Sequence edits in an antibody Fv designed against vitamin K epoxide reductase

Target, vitamin K epoxide reductase: MKSTTIIWSLAAVVTALGTVAYAQQQAPIPSGLTSNSLVSQGRNSQISTNSGAAETALAEHLKQRGAKMYGAYWCPYCTRQKELFGRQAFSQITYIECDPRGENGRPDLCRQANVDGFPTWEINGQQYKGMQTLNQLADISGYKGSRNFRSQ

Starting Fv, numbered sequentially along each chain: VH: EVQLVQSGAEVKKPGASVKVSCKASGYTFTSYPIHWVRQAPGQGLEWIGYIIIILDSITYRRKFQGRVTMTADTSTSTVYMELSSLRSEDTAVYYCARSELRPYGFLGMDYWGQGTLVTVSS VL: DVQVTQSPSSLSASVGDRVTITCRSSQSVQNFFGKNFLSWYLHKPGKAPQLLIYEGSKRASGVPDRFSGSGSGTDFTLTISSLQPEDFATYYCQQSYGIPFTFGQGTKVEIK

Structure prediction before any mutation:
């Protein structure tokens, strides 16, 4: 299990990228929305792994690029995505909870973004469906820092 | 043909542990979560937990937390469920079942093992 | 926790009868995408459960057309349009919207 096939779910995301003709218009999310207002205290308690320097640097880069992760508290792939970053790094990520029963849920933002599965990343105005490895997020966002990630 | 084949019946004393195996065939083992479900005599079905093999992610129903361990061996396409500190009320038929996990959520449990009777008696 | 409750607990019917079983959840099992995470199973003594319906209304592969599911949110119905001798069994609904996944208490369908 641990050895390889996590990357496989991301191959399906590459197929989704082939439909790039639709508008990547960001819903009217205030540009000043901080990760603290989107990341609730309860969500960080679900992240059992710690972050290394590479994970933290990638998360800061993604935040600076205005990247967003749309997800739901019940979604196992969303939980795994959070664990790849670890608790400290993921606290920097702009996370939008799409289920109204989740803490600080914003289903309105998810509908405006036309999200049809979780997790969905929005980076540079484009959507990337499914869990992404940290190396994939680094490639997508143009991250040039260390890729010495603790896990994939 | 998709199959889930479980290990045979077990008789255990209170306080012991039992480990039930579930060998999968006929599909890509790592692509489908495996659930464990039990049925005590005269009772309905009770969900115990699942393992999402490709994610190495495990979730237990709270009442079993601390007594149940689920593992997977990808080299043999086998999932294991171990239940410790057995009590008479753990007497049940234990099933493994697979489900599909789509981006929008879990589908139903479409294939089930034949069941493993675990009897806990003093 | 999301609880699901079936009605009736048991019923007796003749071959050819139309049978309905209801399942009510303590909260909506419809998620953000509008999918209903409610499944129906058939369970005969000595056999593994068999999936009949998933997503509230979708028939599983190989399940006869006489089985249908309907409903949304909190209220769901399993219908057997013309009961056959092999349909005597206990039927369970099950929600997969939230952890823990939960089953109804079962409905035993007996052939007269």
């Amino acid at each position: 299990m641990k050895s390889t096939t996590i990357i496989w779910s991301l191959a399906a995301v590459v197929t989704a990228l082939g439909t790039v003709a639709y508008a990547q218009q960001q819903a009217p999310i205030p540009s000043g929305l901080t990760s603290n207002s989107l990341v609730s205290q309860g969500r960080n308690s679900q992240i059992s792994t710690n972050s290394g320097a590479a994970e933290t640097a990638l998360a800061e880069h993604l935040k600076q690029r205005g990247a967003k992760m749309y997800g739901a508290y019940w979604c196992p792939y969303c939980t795994r995505q959070k664990e790849l970053f670890g608790r400290q790094a993921f606290s920097q990520i702009t996370y939008i909870e799409c289920d109204p029963r989740g803490e600080n849920g914003r289903p309105d933002l998810c509908r405006q973004a036309n999200v049809d599965g979780f997790p969905t990343w929005e980076i540079n105005g484009q959507q990337y469906k499914g869990m992404q490895t940290l190396n994939q997020l680094a490639d997508i966002s143009g991250y040039k820092g260390s890729r010495n990630f603790r896990s994939q | 043909e998709v199959q889930l084949v479980q290990s045979g019946a077990e008789v255990k004393k209170p306080g012991a542990s039992v480990k039930v195996s579930c060998k999968a065939s006929g599909y890509t083992f790592t692509s489908y979560p495996i659930h464990w479900v039990r049925q005590a005599p005269g009772q309905g079905l009770e969900w115990i937990g699942y393992i999402i093999i490709i994610l190495d992610s495990i979730t237990y129903r709270r009442k079993f937390q601390g007594r149940v361990t689920m593992t997977a061996d990808t080299s043999t396409s086998t999932v294991y469920m171990e239940l410790s500190s057995l009590r008479s009320e753990d007497t049940a038929v234990y099933y493994c079942a697979r489900s599909e996990l789509r981006p929008y959520g879990f589908l139903g449990m479409d294939y089930w093992g034949q069941g493993t009777l675990v009897t806990v008696s003093s | 926790d999301v609880q699901v409750t079936q009605s009736p607990s048991s019923l007796s019917a003749s071959v050819g009868d139309r049978v309905t079983i209801t399942c009510r959840s303590s909260q909506s099992v419809q998620n953000f995408f509008g999918k209903n995470f409610l499944s129906w199973y058939l369970h005969k003594p000595g056999k593994a459960p068999q999936l009949l319906i998933y997503e509230g209304s979708k028939r599983a592969s190989g399940v006869p057309d006489r089985f249908s599911g309907s409903g949304s949110g909190t209220d769901f119905t399993l219908t057997i349009s013309s009961l056959q001798p092999e349909d005597f069994a206990t039927y369970y609904c099950q929600q997969s919207y939230g952890i823990p996944f939960t089953f109804g208490q079962g409905t035993k369908v007996e052939i007269k």

All structures and binding effects described here are computational predictions rather than measurements.

(1) VH P103->R with VL F101->W leaves the Fv a stronger predicted binder. The proline rests against target G117 and forms a backbone hydrogen bond with F118. Arginine keeps both contacts and adds a salt bridge to target D116 and a hydrogen bond to the G117 backbone, although it lies against the like-charged K129. VL 101 has no stable contact before or after, so the arginine probably accounts for the gain, but the pairing does not isolate it. Both edits enter the parent sequence, the best design so far.

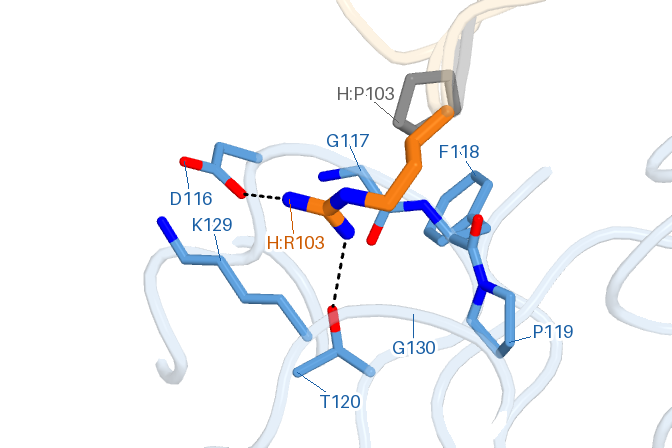
VH P103->R beside target D116, G117, F118 and K129, with the old side chain in gray, the new one in orange and target residues in blue. Dashes in these pictures mark polar contacts in a single prediction; only those that persist from model to model count as bonds in the text.

(2) When VH T30->S and VH L101->Y are introduced, predicted affinity holds. Neither residue at VH 30 engages the target, and tyrosine covers target P76 and Y77 as leucine does, so the ring appears to add little. The parent sequence is retained.

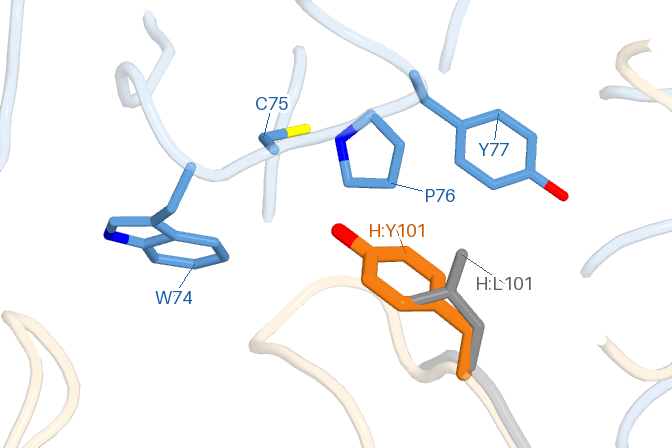
VH L101->Y beside target W74, P76 and Y77.

(3) The VL Q30->R variant is predicted to perform on par with the parent sequence and is set aside. Neither side chain makes lasting contact from this CDR-L1 position, so the added charge has no evident partner.

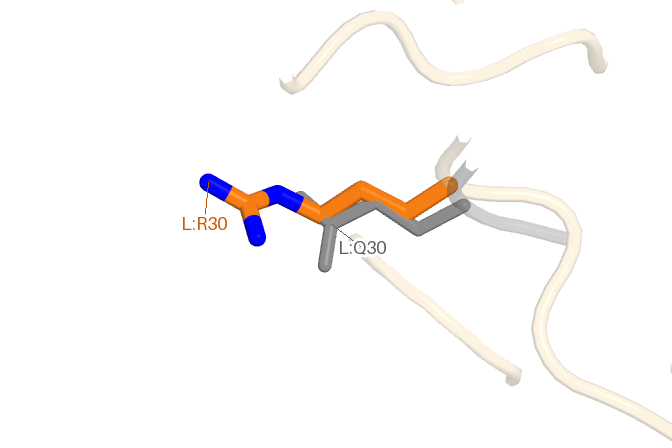
VL Q30->R, with no target residue near enough to be drawn.

(4) VH I58->L with VH Y104->R leaves an equally good binder in the model. VH 58 trades marginal contact with target S37 and L38 for packing on T34, while VH 104 trades a graze of target W74 for a hydrogen bond to the D116 backbone. These and further contacts gained elsewhere bring no net benefit, for reasons that are unclear. Neither edit is kept.

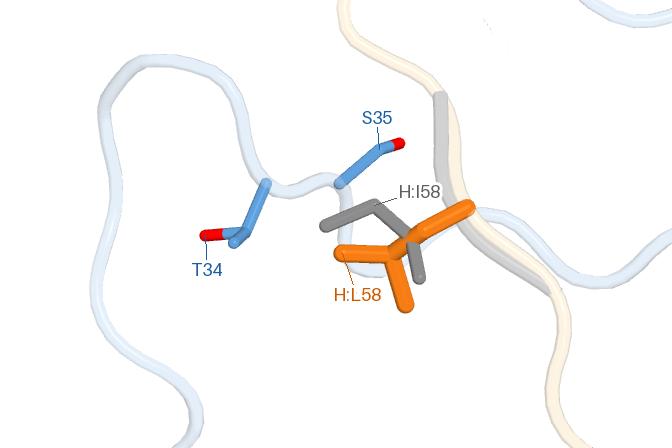
VH I58->L beside target T34 and S35.

(5) With VH R103->H and VL Y97->R, predicted affinity falls sharply. The edits remove the arginine that pairs with target D116 and the tyrosine that hydrogen-bonds to target R101. The variant cannot be placed reliably on the target, so its new contacts are unknown, and this result alone cannot apportion the loss. The parent sequence stands.

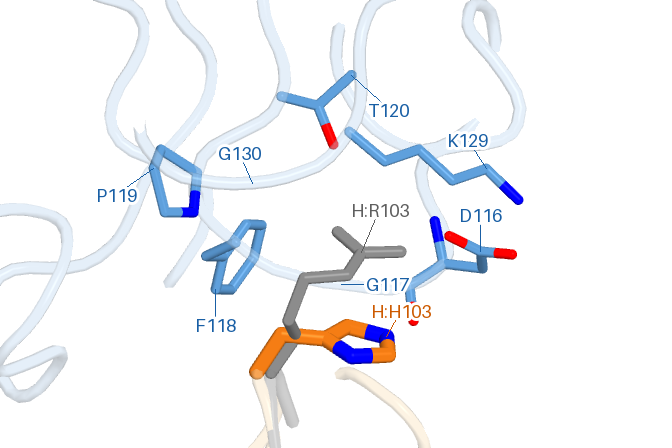
VH R103->H, overlaid on the parent pose, beside target D116, G117, F118 and K129.

(6) The VH T30->N, VL F33->T variant is computed to match the parent sequence. VH 30 still has no stable contact. Phenylalanine at VL 33 lies along the target loop from V115 to F118, whereas threonine only brushes V115. New packing of VL F32 on target V115 may partly compensate. The edits are not adopted.

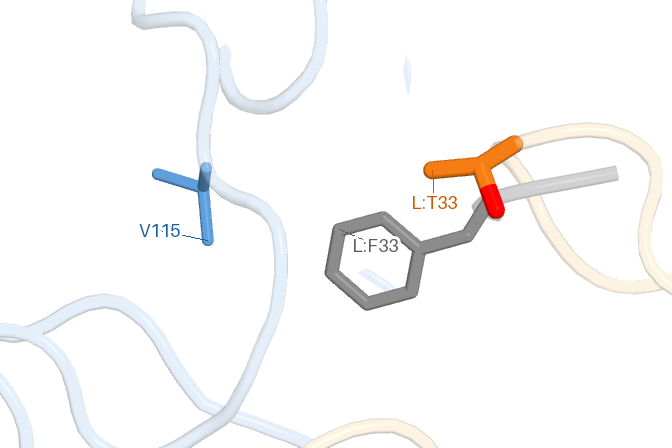
VL F33->T beside target V115.

(7) VL F32->I makes the Fv a stronger predicted binder. Phenylalanine packs against target C98, P107, C110, R111 and F118, while the smaller isoleucine only skims much the same patch. The pose shifts, and VH R103 gains a hydrogen bond to the target P119 backbone. Less bulk in CDR-L1 may therefore let CDR-H3 seat better. The edit joins the parent sequence.

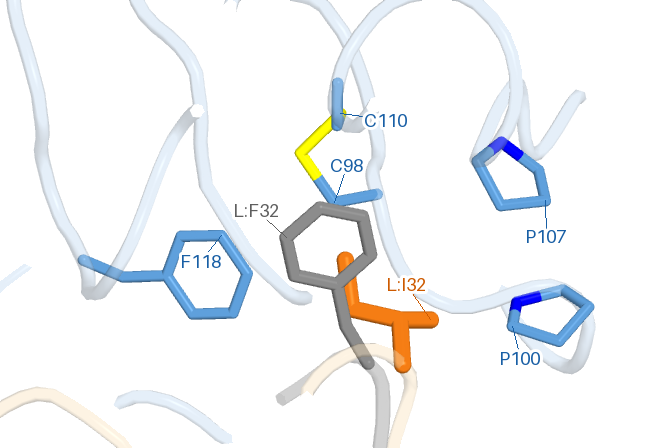
VL F32->I beside target C98, P100, P107, C110 and F118.

(8) When VH R103->G is introduced, predicted affinity falls. Glycine keeps the backbone hydrogen bond with target F118 but loses the D116 salt bridge, the hydrogen bonds to G117, P119 and T120, and the packing. As a single edit, it indicates that the arginine side chain itself contributes. Arginine stays.

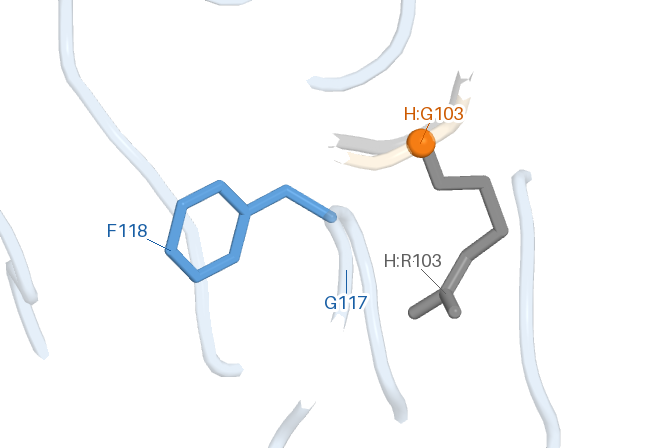
VH R103->G beside target G117 and F118.

(9) The VH I54->M, VL I99->P variant is predicted to outperform the parent sequence. VH 54 gives up packing on target I6 for a light touch on Y77, and VL 99 gives up target Q41 for a light touch on W74. These contacts do not explain the gain. Proline may stiffen CDR-L3, but neither edit can be credited alone. Both are carried forward.

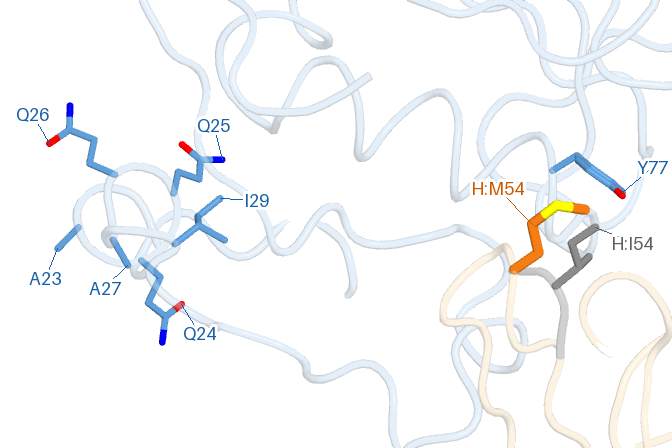
VH I54->M beside target Y77, I29 and the stretch from A23 to A27.

(10) VH R103->H with VL I32->M leaves a much weaker predicted binder. Histidine hydrogen-bonds to the target D116 backbone but, being shorter and mostly neutral, forms no salt bridge. Methionine packs more closely than isoleucine on target C98 and C110, while VL Y97 loses its hold on target D99. Losing the arginine is a likely cause, though the methionine may contribute. Both edits are discarded.

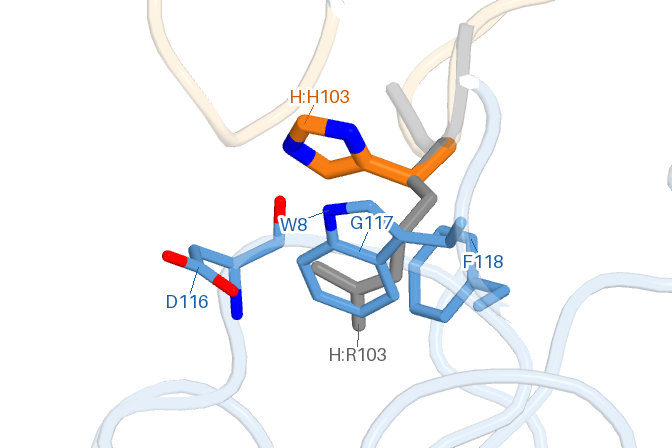
VH R103->H beside target W8, D116, G117 and F118.

(11) With VH T59->W and VH R103->A, computed affinity drops steeply and the Fv adopts a different pose. Alanine retains packing on target G117 and the backbone bond with F118, but none of arginine's side-chain polar contacts. At VH 59, slight contact with target L38 gives way to slight contact with R43, N44 and W74. The result fits a need for arginine, although tryptophan's bulk may also matter. The parent sequence is unchanged.

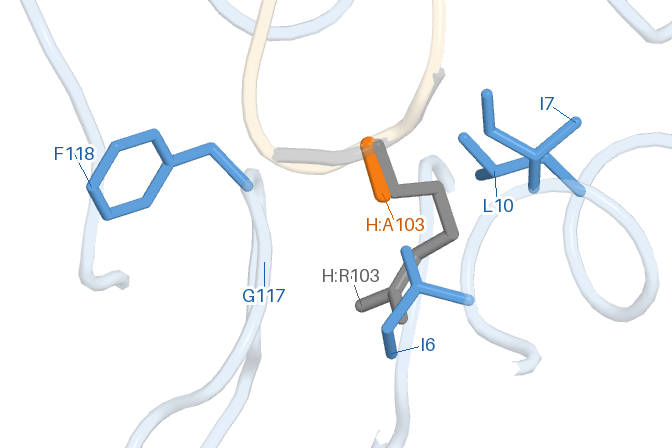
VH R103->A beside target I6, I7, L10, G117 and F118.

(12) The VH L55->T, VH Y104->E variant is predicted to perform far worse than the parent sequence and is dropped. Threonine still reaches target Y77 and R80 but loses leucine's packing on P76. Glutamate, like the tyrosine it replaces, grazes target W74, D116 and G117, and so brings a negative charge near D116. Reduced hydrophobic cover, charge repulsion or both could be responsible.

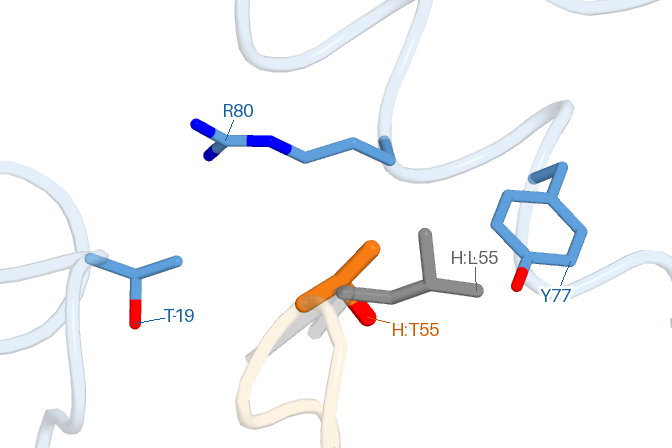
VH L55->T beside target T19, Y77 and R80.

(13) VL Y97->R with VL P99->N leaves an equally good predicted binder. Arginine replaces tyrosine's hydrogen bond to target D99 with a salt bridge, but sits against the positive target R101, and the effects may cancel. Asparagine loses proline's faint contact with target W74. The tolerance of VL R97 here suggests that VH R103->H drives the loss in variant 5, although the backgrounds differ. Neither edit is retained.

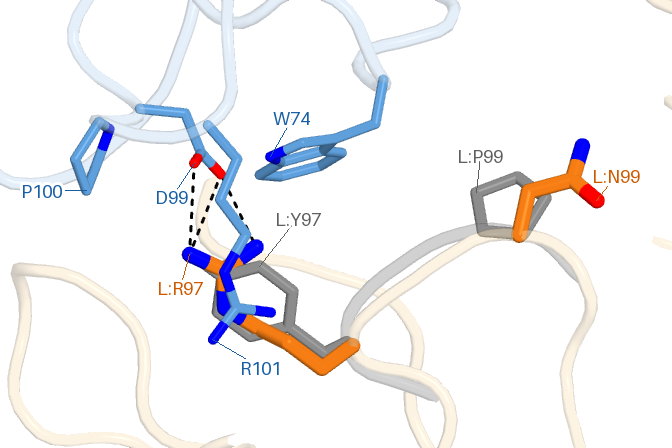
VL Y97->R and VL P99->N beside target W74, D99, P100 and R101.

(14) When VH R103->W is introduced, expected affinity falls. Tryptophan packs against target D116, G117 and K129 and keeps the backbone bond with F118, but lacks arginine's salt bridge and other hydrogen bonds. Bulk apparently cannot replace these polar contacts, and the parent sequence is kept.

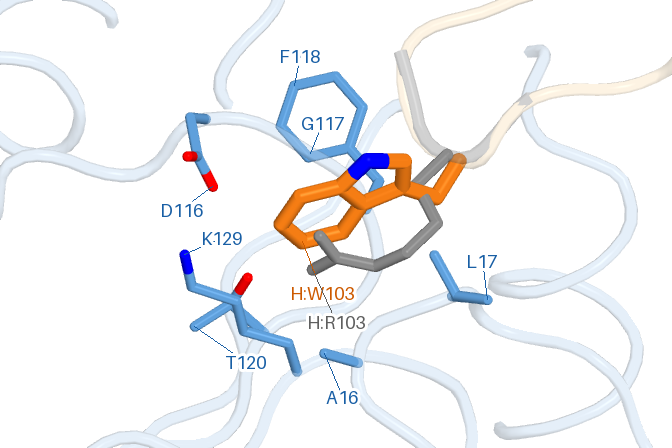
VH R103->W beside target D116, G117, F118, T120 and K129.

The best design is variant 9, which carries VH I54->M, VH P103->R, VL F32->I, VL I99->P and VL F101->W. It is predicted to bind far better than the starting Fv, with a confidently modelled interface.

Its sequence: VH: EVQLVQSGAEVKKPGASVKVSCKASGYTFTSYPIHWVRQAPGQGLEWIGYIIIMLDSITYRRKFQGRVTMTADTSTSTVYMELSSLRSEDTAVYYCARSELRRYGFLGMDYWGQGTLVTVSS VL: DVQVTQSPSSLSASVGDRVTITCRSSQSVQNIFGKNFLSWYLHKPGKAPQLLIYEGSKRASGVPDRFSGSGSGTDFTLTISSLQPEDFATYYCQQSYGPPWTFGQGTKVEIK

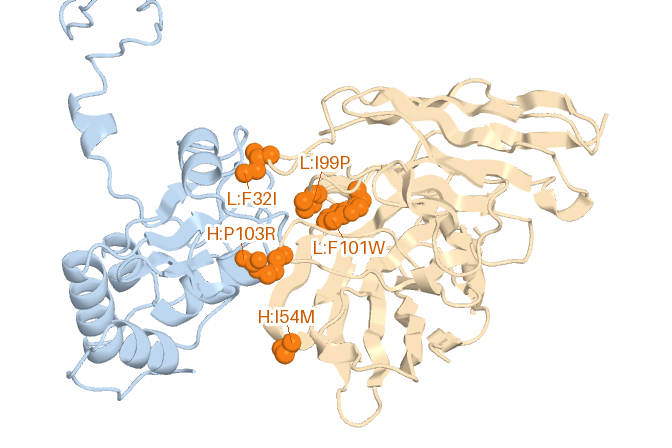
The whole final complex, with the target in pale blue, the Fv in pale orange and side chains that differ from the start as orange spheres.

The predictions most clearly favor arginine at VH 103, whose long, positive side chain pairs with target D116 and hydrogen-bonds to G117, P119 and T120. Every variant that replaces it, whether with glycine, alanine, histidine or tryptophan, fares worse. Hydrophobic VH I52, L55, L101 and F106 cover the target helix around P76 and Y77, with tyrosine tolerated at VH 101. VL S28 and Y97 supply hydrogen bonds to the target loop bearing D99 and R101, and VL 97 accepts either tyrosine or arginine as a partner for target D99. VL F33 lines target V115 to F118 but appears replaceable by threonine, while VL 32 does better with isoleucine than phenylalanine. VH M54 and VL P99 are favored as a pair, without a clear structural reason. The predictions argue against combining a small polar residue at VH 55 with an acidic one at VH 104, and show no gain from the edits tried at VH 30 and VL 30, which do not engage the target.